Scientist: The target is a bacterial GrpB family protein: MEPSPRRVLQAVSDASARDWALIAARRGGGHEMGATPDKVAALLDTTRALDGIGAPHALIGGVAVGIHSGVPRATADTDIAVMSTFERAVIVQALTKAAFRLTGEFAHSANFRHPSGEPVQLVFDVAFDAMIGRAERFPIGTADVRIVRKADLIAMKERAAADPSRPRSKALRDRADVELLRGDVPDPDEGW

The starting minibinder is: QRAKDVNREFTPEEDAAFLEFFQEYFFGAPADDPAGARRRAELYAGLSPDARQFFRWLLDLLD

A model of the two together, with the target as the first chain:
């Protein structure tokens, strides 16, 4: 049986929090008393904020791979594509009202920090609109999280991995992700 | 060395060219199709330098 999306996301979040705690301990014995990054809370809060303003969107990247494959996949960022026709100022306002802090804004992206410290990146470009329209809904906690289709993730990663200009380490990661998405897990007990 | 998103608005022509390249690159002919490879190279060559930078940033989103 595949683990639930909630369990996969929680496992990714716990691993990330452990890594941050180790980094903090090395920097000064855990002097900071702030919140620990929480990918579950960040994803749910982002989903609720975007749903609240009616902005179509879809989770992409490493977290999406983990949820689709049922195997937690280490990743630094939470990346969410948002429909390009939706007004960006309204999106930014919705996240800041939900206590996210805007940390950067570019032509096709806006970066935020969730109150837990978790980084979240929103992506805006017409190239993602069709994938957003095909996105699947996954009940996680009390929210329906929209996630890019497994087939779309596979297609993108296979093409990136086949590109000779892609750095070798990234191409290997892309191929590993395709294997996870297709269900080519070597041994359920080897992983997470 | 992480790729960066660009800090300017694209023209409609740049957006259209990028979308056509994106669709062919990820969802077009198979990677080992020689005609497809030529088409992808032609579309990439037609991108502005900033659109190529945006594409590199987009590839990093796959991580």
């Amino acid at each position: 049986m595949e683990p639930s999306p909630r369990r996969v996301l929680q496992a990714v979040s716990d691993a990330s929090a452990r890594d941050w705690a180790l980094i903090a301990a090395r920097r000064g014995g855990g002097h900071e008393m702030g919140a620990t990054p929480d990918k579950v809370a960040a994803l749910l809060d982002t989903t609720r904020a975007l749903d609240g303003i009616g902005a179509p969107h879809a989770l992409i990247g490493g977290v999406a791979v983990g949820i689709h494959s049922g195997v937690p996949r280490a990743t630094a960022d939470t990346d969410i594509a948002v429909m390009s026709t939706f007004e960006r100022a309204v999106i930014v306002q919705a996240l800041t009202k939900a206590a996210f802090r805007l940390t950067g804004e570019f032509a096709h992206s806006a970066n935020f920090r969730h109150p837990s410290g978790e980084p979240v990146q929103l992506v805006f470009d017409v190239a993602f609109d069709a994938m957003i329209g095909r996105a699947e809904r996954f009940p996680i906690g009390t929210a329906d999280v929209r996630i890019v289709r497994k087939a779309d993730l596979i297609a993108m990663k296979e093409r990136a991995a086949a590109d000779p200009s892609r750095p070798r380490s990234k191409a290997l990661r892309d191929r590993a992700d395709v294997e996870l998405l297709r269900g080519d897990v070597p041994d359920p007990d080897e992983g997470w | 060395q992480r790729a960066k998103d660009v800090n300017r608005e694209f023209t409609p022509e740049e957006d259209a060219a990028f979308l056509e390249f994106f669709q062919e690159y990820f969802f077009g002919a198979p990677a080992d199709d020689p005609a497809g490879a030529r088409r992808r190279a032609e579309l990439y060559a037609g991108l502005s330098p900033d659109a190529r930078q945006f594409f590199r940033w987009l590839l990093d989103l796959l991580d």

All structures and binding effects here are computed, not measured.

What happens to affinity when F27K is introduced into the binder? Phe27 rests against the target's Met131, Asp152, Ala155 and Met156.

Colleague: Predicted affinity falls sharply. Lys27 leaves that patch and only grazes the target's Arg159, while the binder's Leu19 and Phe22 also lose some packing. A charged side chain probably cannot replace a ring on this largely nonpolar surface.

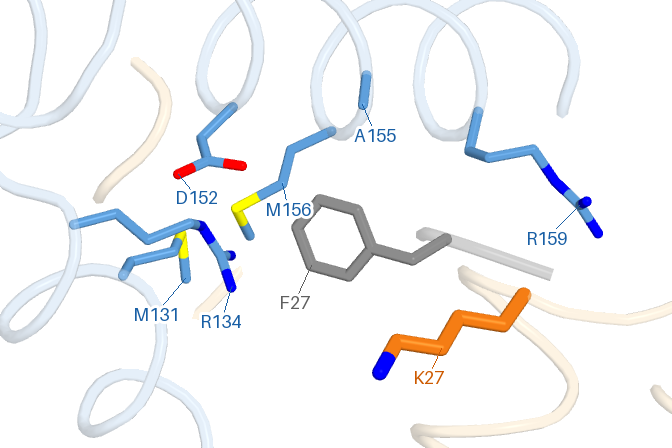
F27K, with the old side chain gray, the new one orange, and target residues including Met131 and Met156 blue. The close-ups each come from a single predicted structure, whose polar contacts are dashed; the description keeps to bonds found in a majority of the models.

Scientist: How does binding shift, if at all, with Y25I, A29K and D63Y together? Tyr25 touches the target's Arg159, Ala160 and Asp163, Ala29's backbone bonds to Arg159, and Asp63 forms salt bridges with Arg166 and Lys170.

Colleague: It shifts far downward in the prediction. The binder has no reliable modelled placement, so I can't describe new contacts or blame any one mutation.

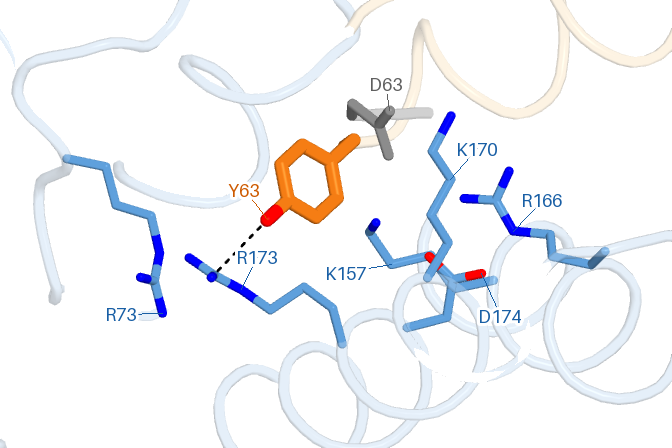
D63Y, shown with the target's Arg73, Arg166 and Lys170.

Scientist: Would W57F bind more weakly than the running best, or more strongly? Trp57, in the binder's third helix, lies against the target's Ser109 and Val123.

Colleague: More strongly, the prediction says, so this candidate becomes the running best. Phe57 keeps both contacts and adds the target's Gln121. Elsewhere, the binder's Arg2 now meets the target's Asp77 and pairs with Asp79. The smaller ring may let the binder settle more closely.

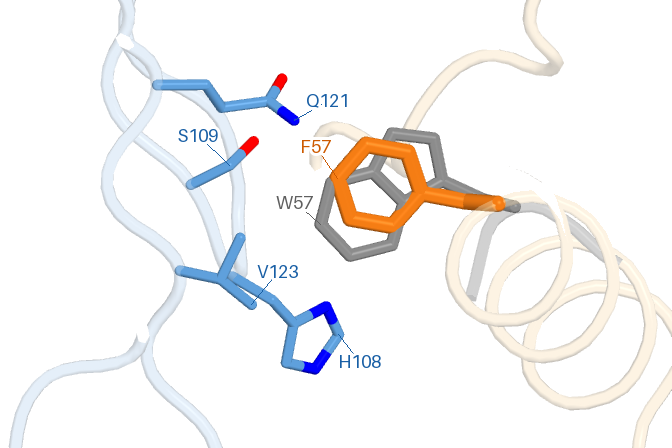
W57F beside the target's Ser109, Gln121 and Val123.

Scientist: With Phe57 carried forward, how should Y25K rank? Tyr25, in the first helix, packs against the target's Arg159, Ala160 and Asp163, and hydrogen-bonds to that aspartate.

Colleague: About level with the running best in predicted binding, so it isn't kept. Lys25 retains the backbone bond to Arg159 and forms a salt bridge with Asp163, which plausibly offsets the lost ring packing.

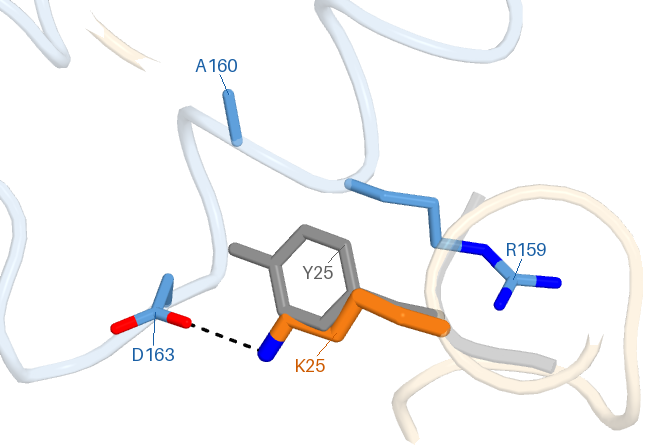
Y25K with the target's Arg159, Ala160 and Asp163.

Scientist: Should I prioritize L59E when choosing binders to make? Leu59, in the third helix, hydrogen-bonds through its backbone to the target's Arg166.

Colleague: There's no particular reason to; computed binding is about unchanged, and Leu59 stays. Glu59 loses that bond and sits near the target's similarly charged Asp163. The contacts don't explain why this costs so little.

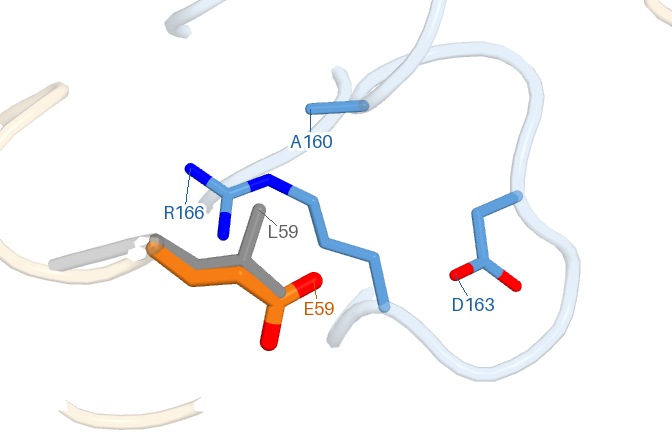
L59E near the target's Asp163 and Arg166.

Scientist: What happens to affinity with R52K? Arg52, also in the third helix, has no consistent contact with the target.

Colleague: Predicted affinity holds steady, and the running best stands. Lys52 makes no lasting contact either, so exchanging one positive side chain for another probably changes little at the interface.

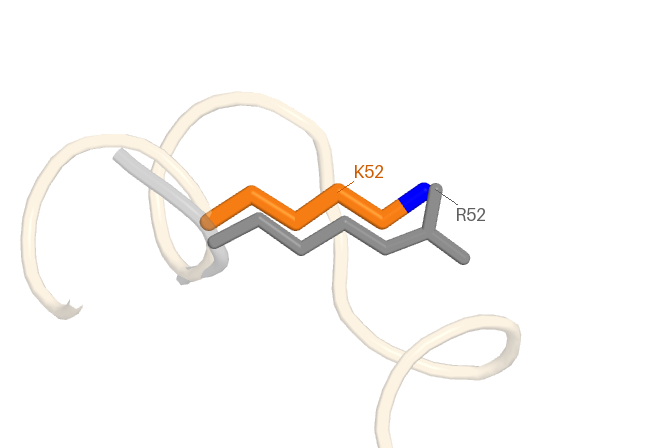
R52K, with no target residue close enough to draw.

Scientist: Could you tell me how binding shifts, if at all, with A31D? Ala31 sits in a binder loop and just brushes the target's Arg159 and Ala162.

Colleague: It doesn't shift appreciably in the prediction, so Ala31 remains. Asp31 lies against both residues and forms a salt bridge with Arg159. That attraction may only repay the cost of drawing charged groups away from water.

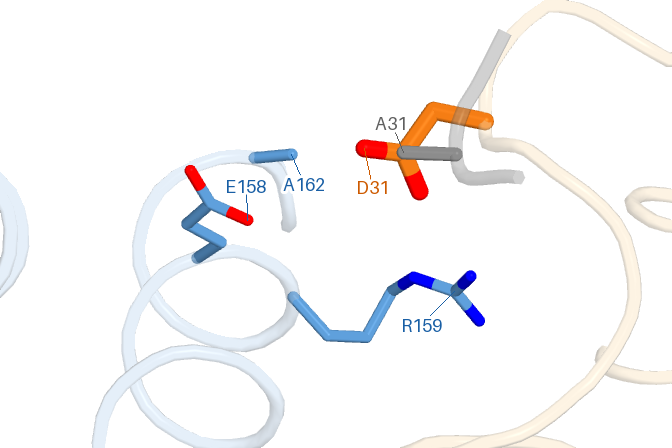
A31D alongside the target's Glu158, Arg159 and Ala162.

Scientist: Would L19A be weaker or stronger than the running best? Leu19, in the first helix, covers the target's Val126 and Ala127.

Colleague: Weaker, by the prediction, so it is dropped. Ala19 hardly reaches Val126 and no longer meets Ala127. A methyl group seems too short to bury this nonpolar spot.

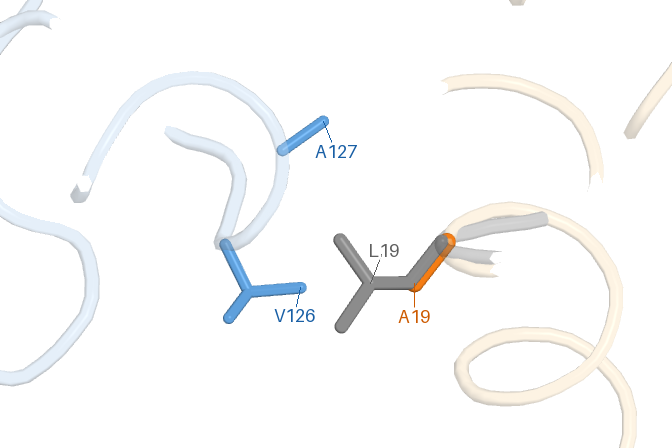
L19A facing the target's Val126 and Ala127.

Scientist: How should a candidate with V6D, R8V and D60Q rank? In the binder's opening loop, Val6 shares a backbone hydrogen bond with the target's Ala107, which Arg8 grazes. Asp60, in the third helix, pairs with the target's Lys170.

Colleague: Below the running best in computed binding, so none carries forward. Asp6 keeps the backbone bond, Val8 lightly touches the target's Ala107 and His108, and Gln60 has no stable partner, though the binder's Asp63 takes over the Lys170 bridge. The binder's Arg2 loses its contacts, and Asp5 a hydrogen bond to His108. A disturbed loop could be responsible, but the mutations can't be separated.

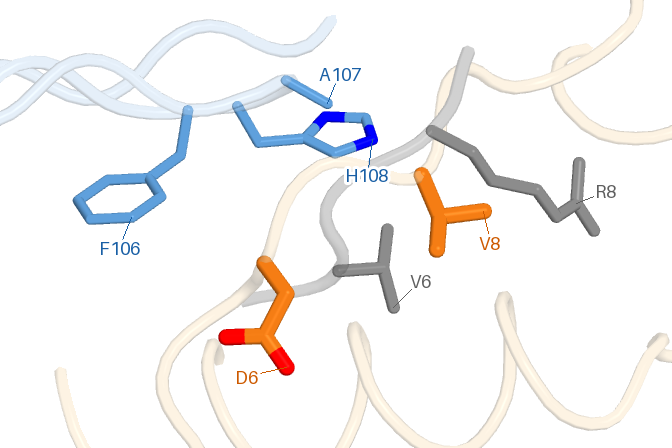
V6D and R8V by the target's Phe106, Ala107 and His108.

Scientist: Should I prioritize Y25T, P30D and D63L together? Tyr25 bonds to the target's Asp163, and the loop residue Pro30 skims its Arg159. The binder's terminal Asp63 pairs with the target's Arg173 and makes backbone bonds to Gly62, Arg73 and Thr75.

Colleague: No, set it aside; predicted binding falls steeply. Thr25 keeps only its backbone bond to Arg159, which Asp30 still merely skims. Leu63 moves onto the target's Met156, Lys157, Ala160 and Arg166. The new packing may not repay the lost polar contacts, though no single mutation is isolated.

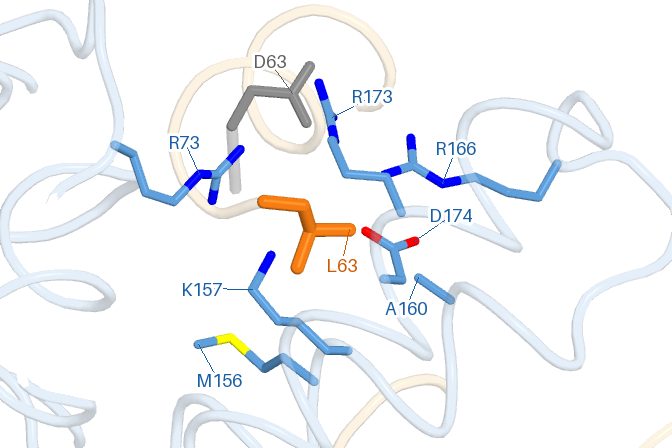
D63L among the target's Met156, Lys157, Arg166 and Arg173.

Scientist: What happens to affinity when E9A, D15S and L62F are introduced? Glu9, in the opening loop, has no regular partner, and Asp15, in the first helix, lies near the target's Asp125. Leu62, in the third, touches the target's Met156 and makes a backbone bond to Lys157.

Colleague: Predicted affinity rises, and all three join the running best. Phe62 keeps those contacts and also reaches the target's Ile60, Phe128, Met131 and Leu153. Ser15 removes a like-charge pairing, and Ala9 grazes the target's Ala107. Filling a hydrophobic pocket and easing repulsion could both help, but the credit can't be divided.

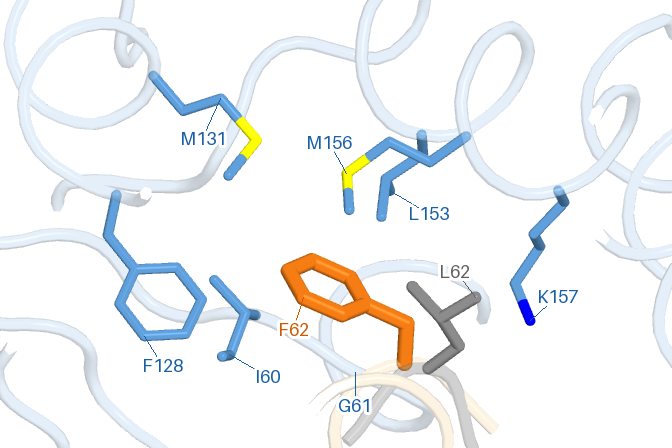
L62F with the target's Ile60, Phe128, Met131, Leu153 and Met156.

Scientist: From there, how does binding shift, if at all, with L58F? Leu58, in the third helix, leans on the target's Phe128.

Colleague: Modelled binding shifts downward, so the mutation is left out. Phe58 still meets Phe128, but the binder's Phe27 loses its packing against the target's Ala155 and Met156. The extra bulk may push neighbouring parts of the interface apart.

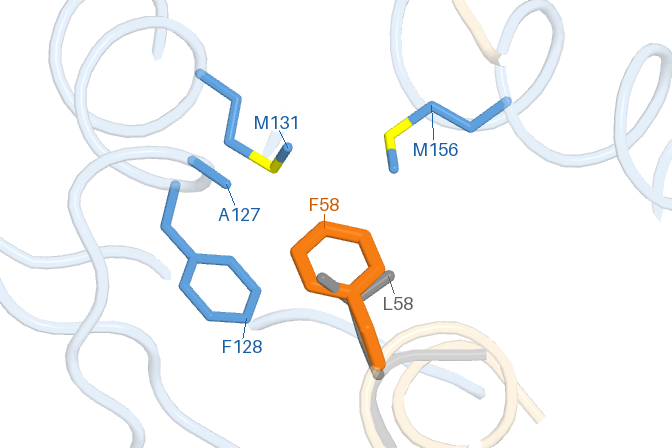
L58F next to the target's Phe128, Met131 and Met156.

Scientist: Would F26R bind more weakly or more strongly? Phe26, in the first helix, sits against the target's Met156.

Colleague: Much more weakly, according to the prediction, so Phe26 stays. Arg26 touches the target's Met131 and Met156 and pairs with Asp152, but also approaches its positive Arg134. The binder's Tyr25 loses its bond to the target's Asp163. Placing a charge among methionines and near another arginine probably costs more than the salt bridge returns.

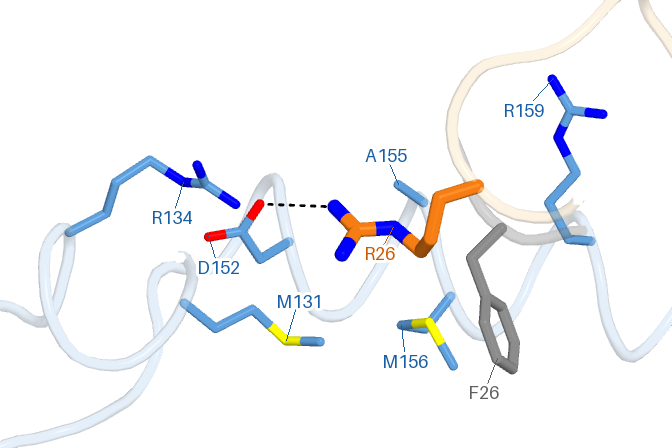
F26R amid the target's Met131, Arg134, Asp152 and Met156.

Scientist: How should L58V rank against the running best? It again replaces the leucine resting on the target's Phe128.

Colleague: Above it in predicted binding, making this the running best. Val58 keeps that contact, while the binder's Phe18 and Phe22 gain packing against the target's Ala127 and Phe128, respectively. Taken with L58F, this suggests that a compact side chain here leaves room for the first helix to close in.

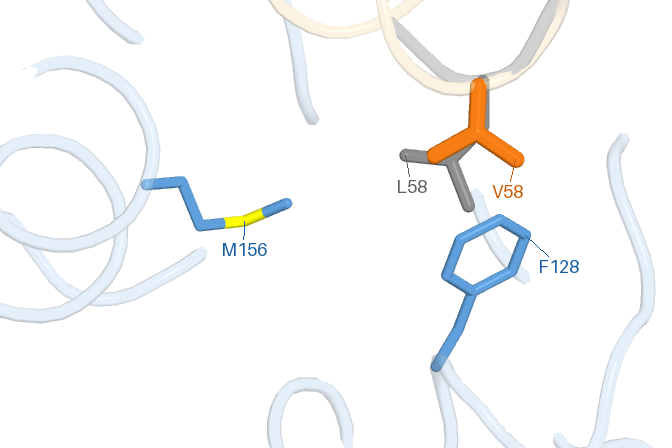
L58V beside the target's Phe128 and Met156.

Scientist: With Val58 in place, should I prioritize Y25V? Tyr25 contacts the target's Ala160 and hydrogen-bonds to Asp163 and, through its backbone, Arg159.

Colleague: No, deprioritize it; binding is expected to fall. Val25 keeps only the backbone bond, and despite some new packing elsewhere, the binder's Phe62 loses the target's Phe128 and Met131. Since lysine is tolerated here, the position seems to need a long side chain with a polar tip that reaches Asp163.

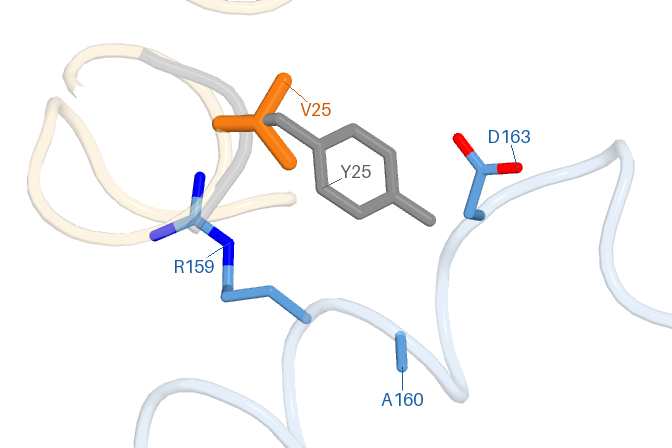
Y25V near the target's Arg159, Ala160 and Asp163.

Scientist: What happens to affinity with V6W, F27Y and A29W? The loop residues Val6 and Ala29 make backbone bonds to the target's Ala107 and Arg159, respectively, and Phe27 nestles against its Met131, Ala155 and Met156.

Colleague: Computed affinity falls, and the running best is unchanged. Trp6 loses its backbone bond, while Trp29 keeps its own. Tyr27 holds Ala155 and hydrogen-bonds to the target's Asp152, but gives up both methionines. That may be a poor trade, although the other mutations could contribute.

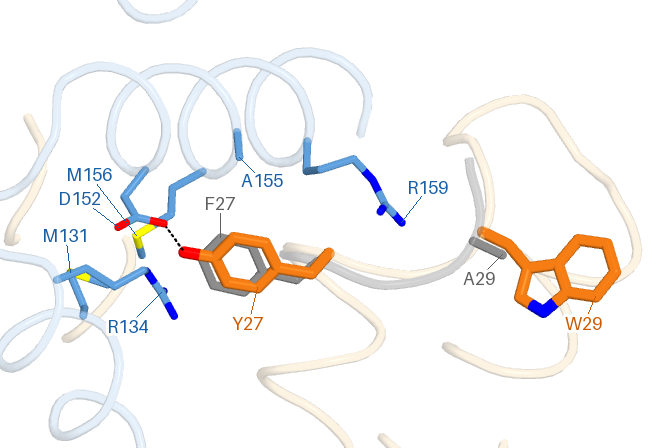
F27Y and A29W with the target's Met131, Asp152, Ala155 and Arg159.

Scientist: Which candidate is best overall?

Colleague: The one carrying E9A, D15S, W57F, L58V and L62F. It is predicted to bind far better than the start, with a confidently modelled interface. Its sequence is: QRAKDVNRAFTPEESAAFLEFFQEYFFGAPADDPAGARRRAELYAGLSPDARQFFRFVLDLFD

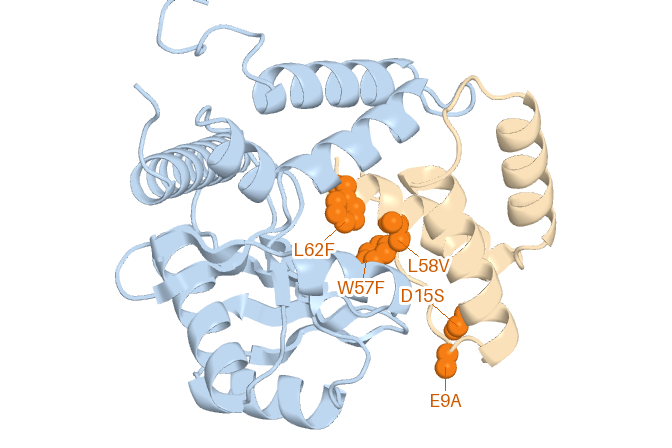
The final complex, with the target pale blue, the binder pale orange, and side chains that differ from the start as orange spheres.

Scientist: What does this target want from a binder?

Colleague: The predictions favor nonpolar cover over the target's Phe128, Met131 and Met156, supplied by phenylalanines at binder positions 22, 26, 27 and 62, though Phe62's benefit is never isolated. Size matters nearby: they prefer leucine to alanine at 19, phenylalanine to tryptophan at 57, and valine to leucine or phenylalanine at 58.

Around that core, they favor tyrosine or lysine at 25 to reach the target's Asp163. The best model also bonds the binder's Asp5 and Val6 to the target's Ala107 to Ser109 stretch, pairs Arg2 with the target's Asp77 and Asp79, and sets Asp60 and Asp63 against its Lys170, Arg166 and Arg173.

They argue against positive charge at binder positions 26 and 27, short side chains at 19 and 25, and extra bulk at 58. A new salt bridge alone brings no predicted gain in these candidates, so preserve the nonpolar fit first.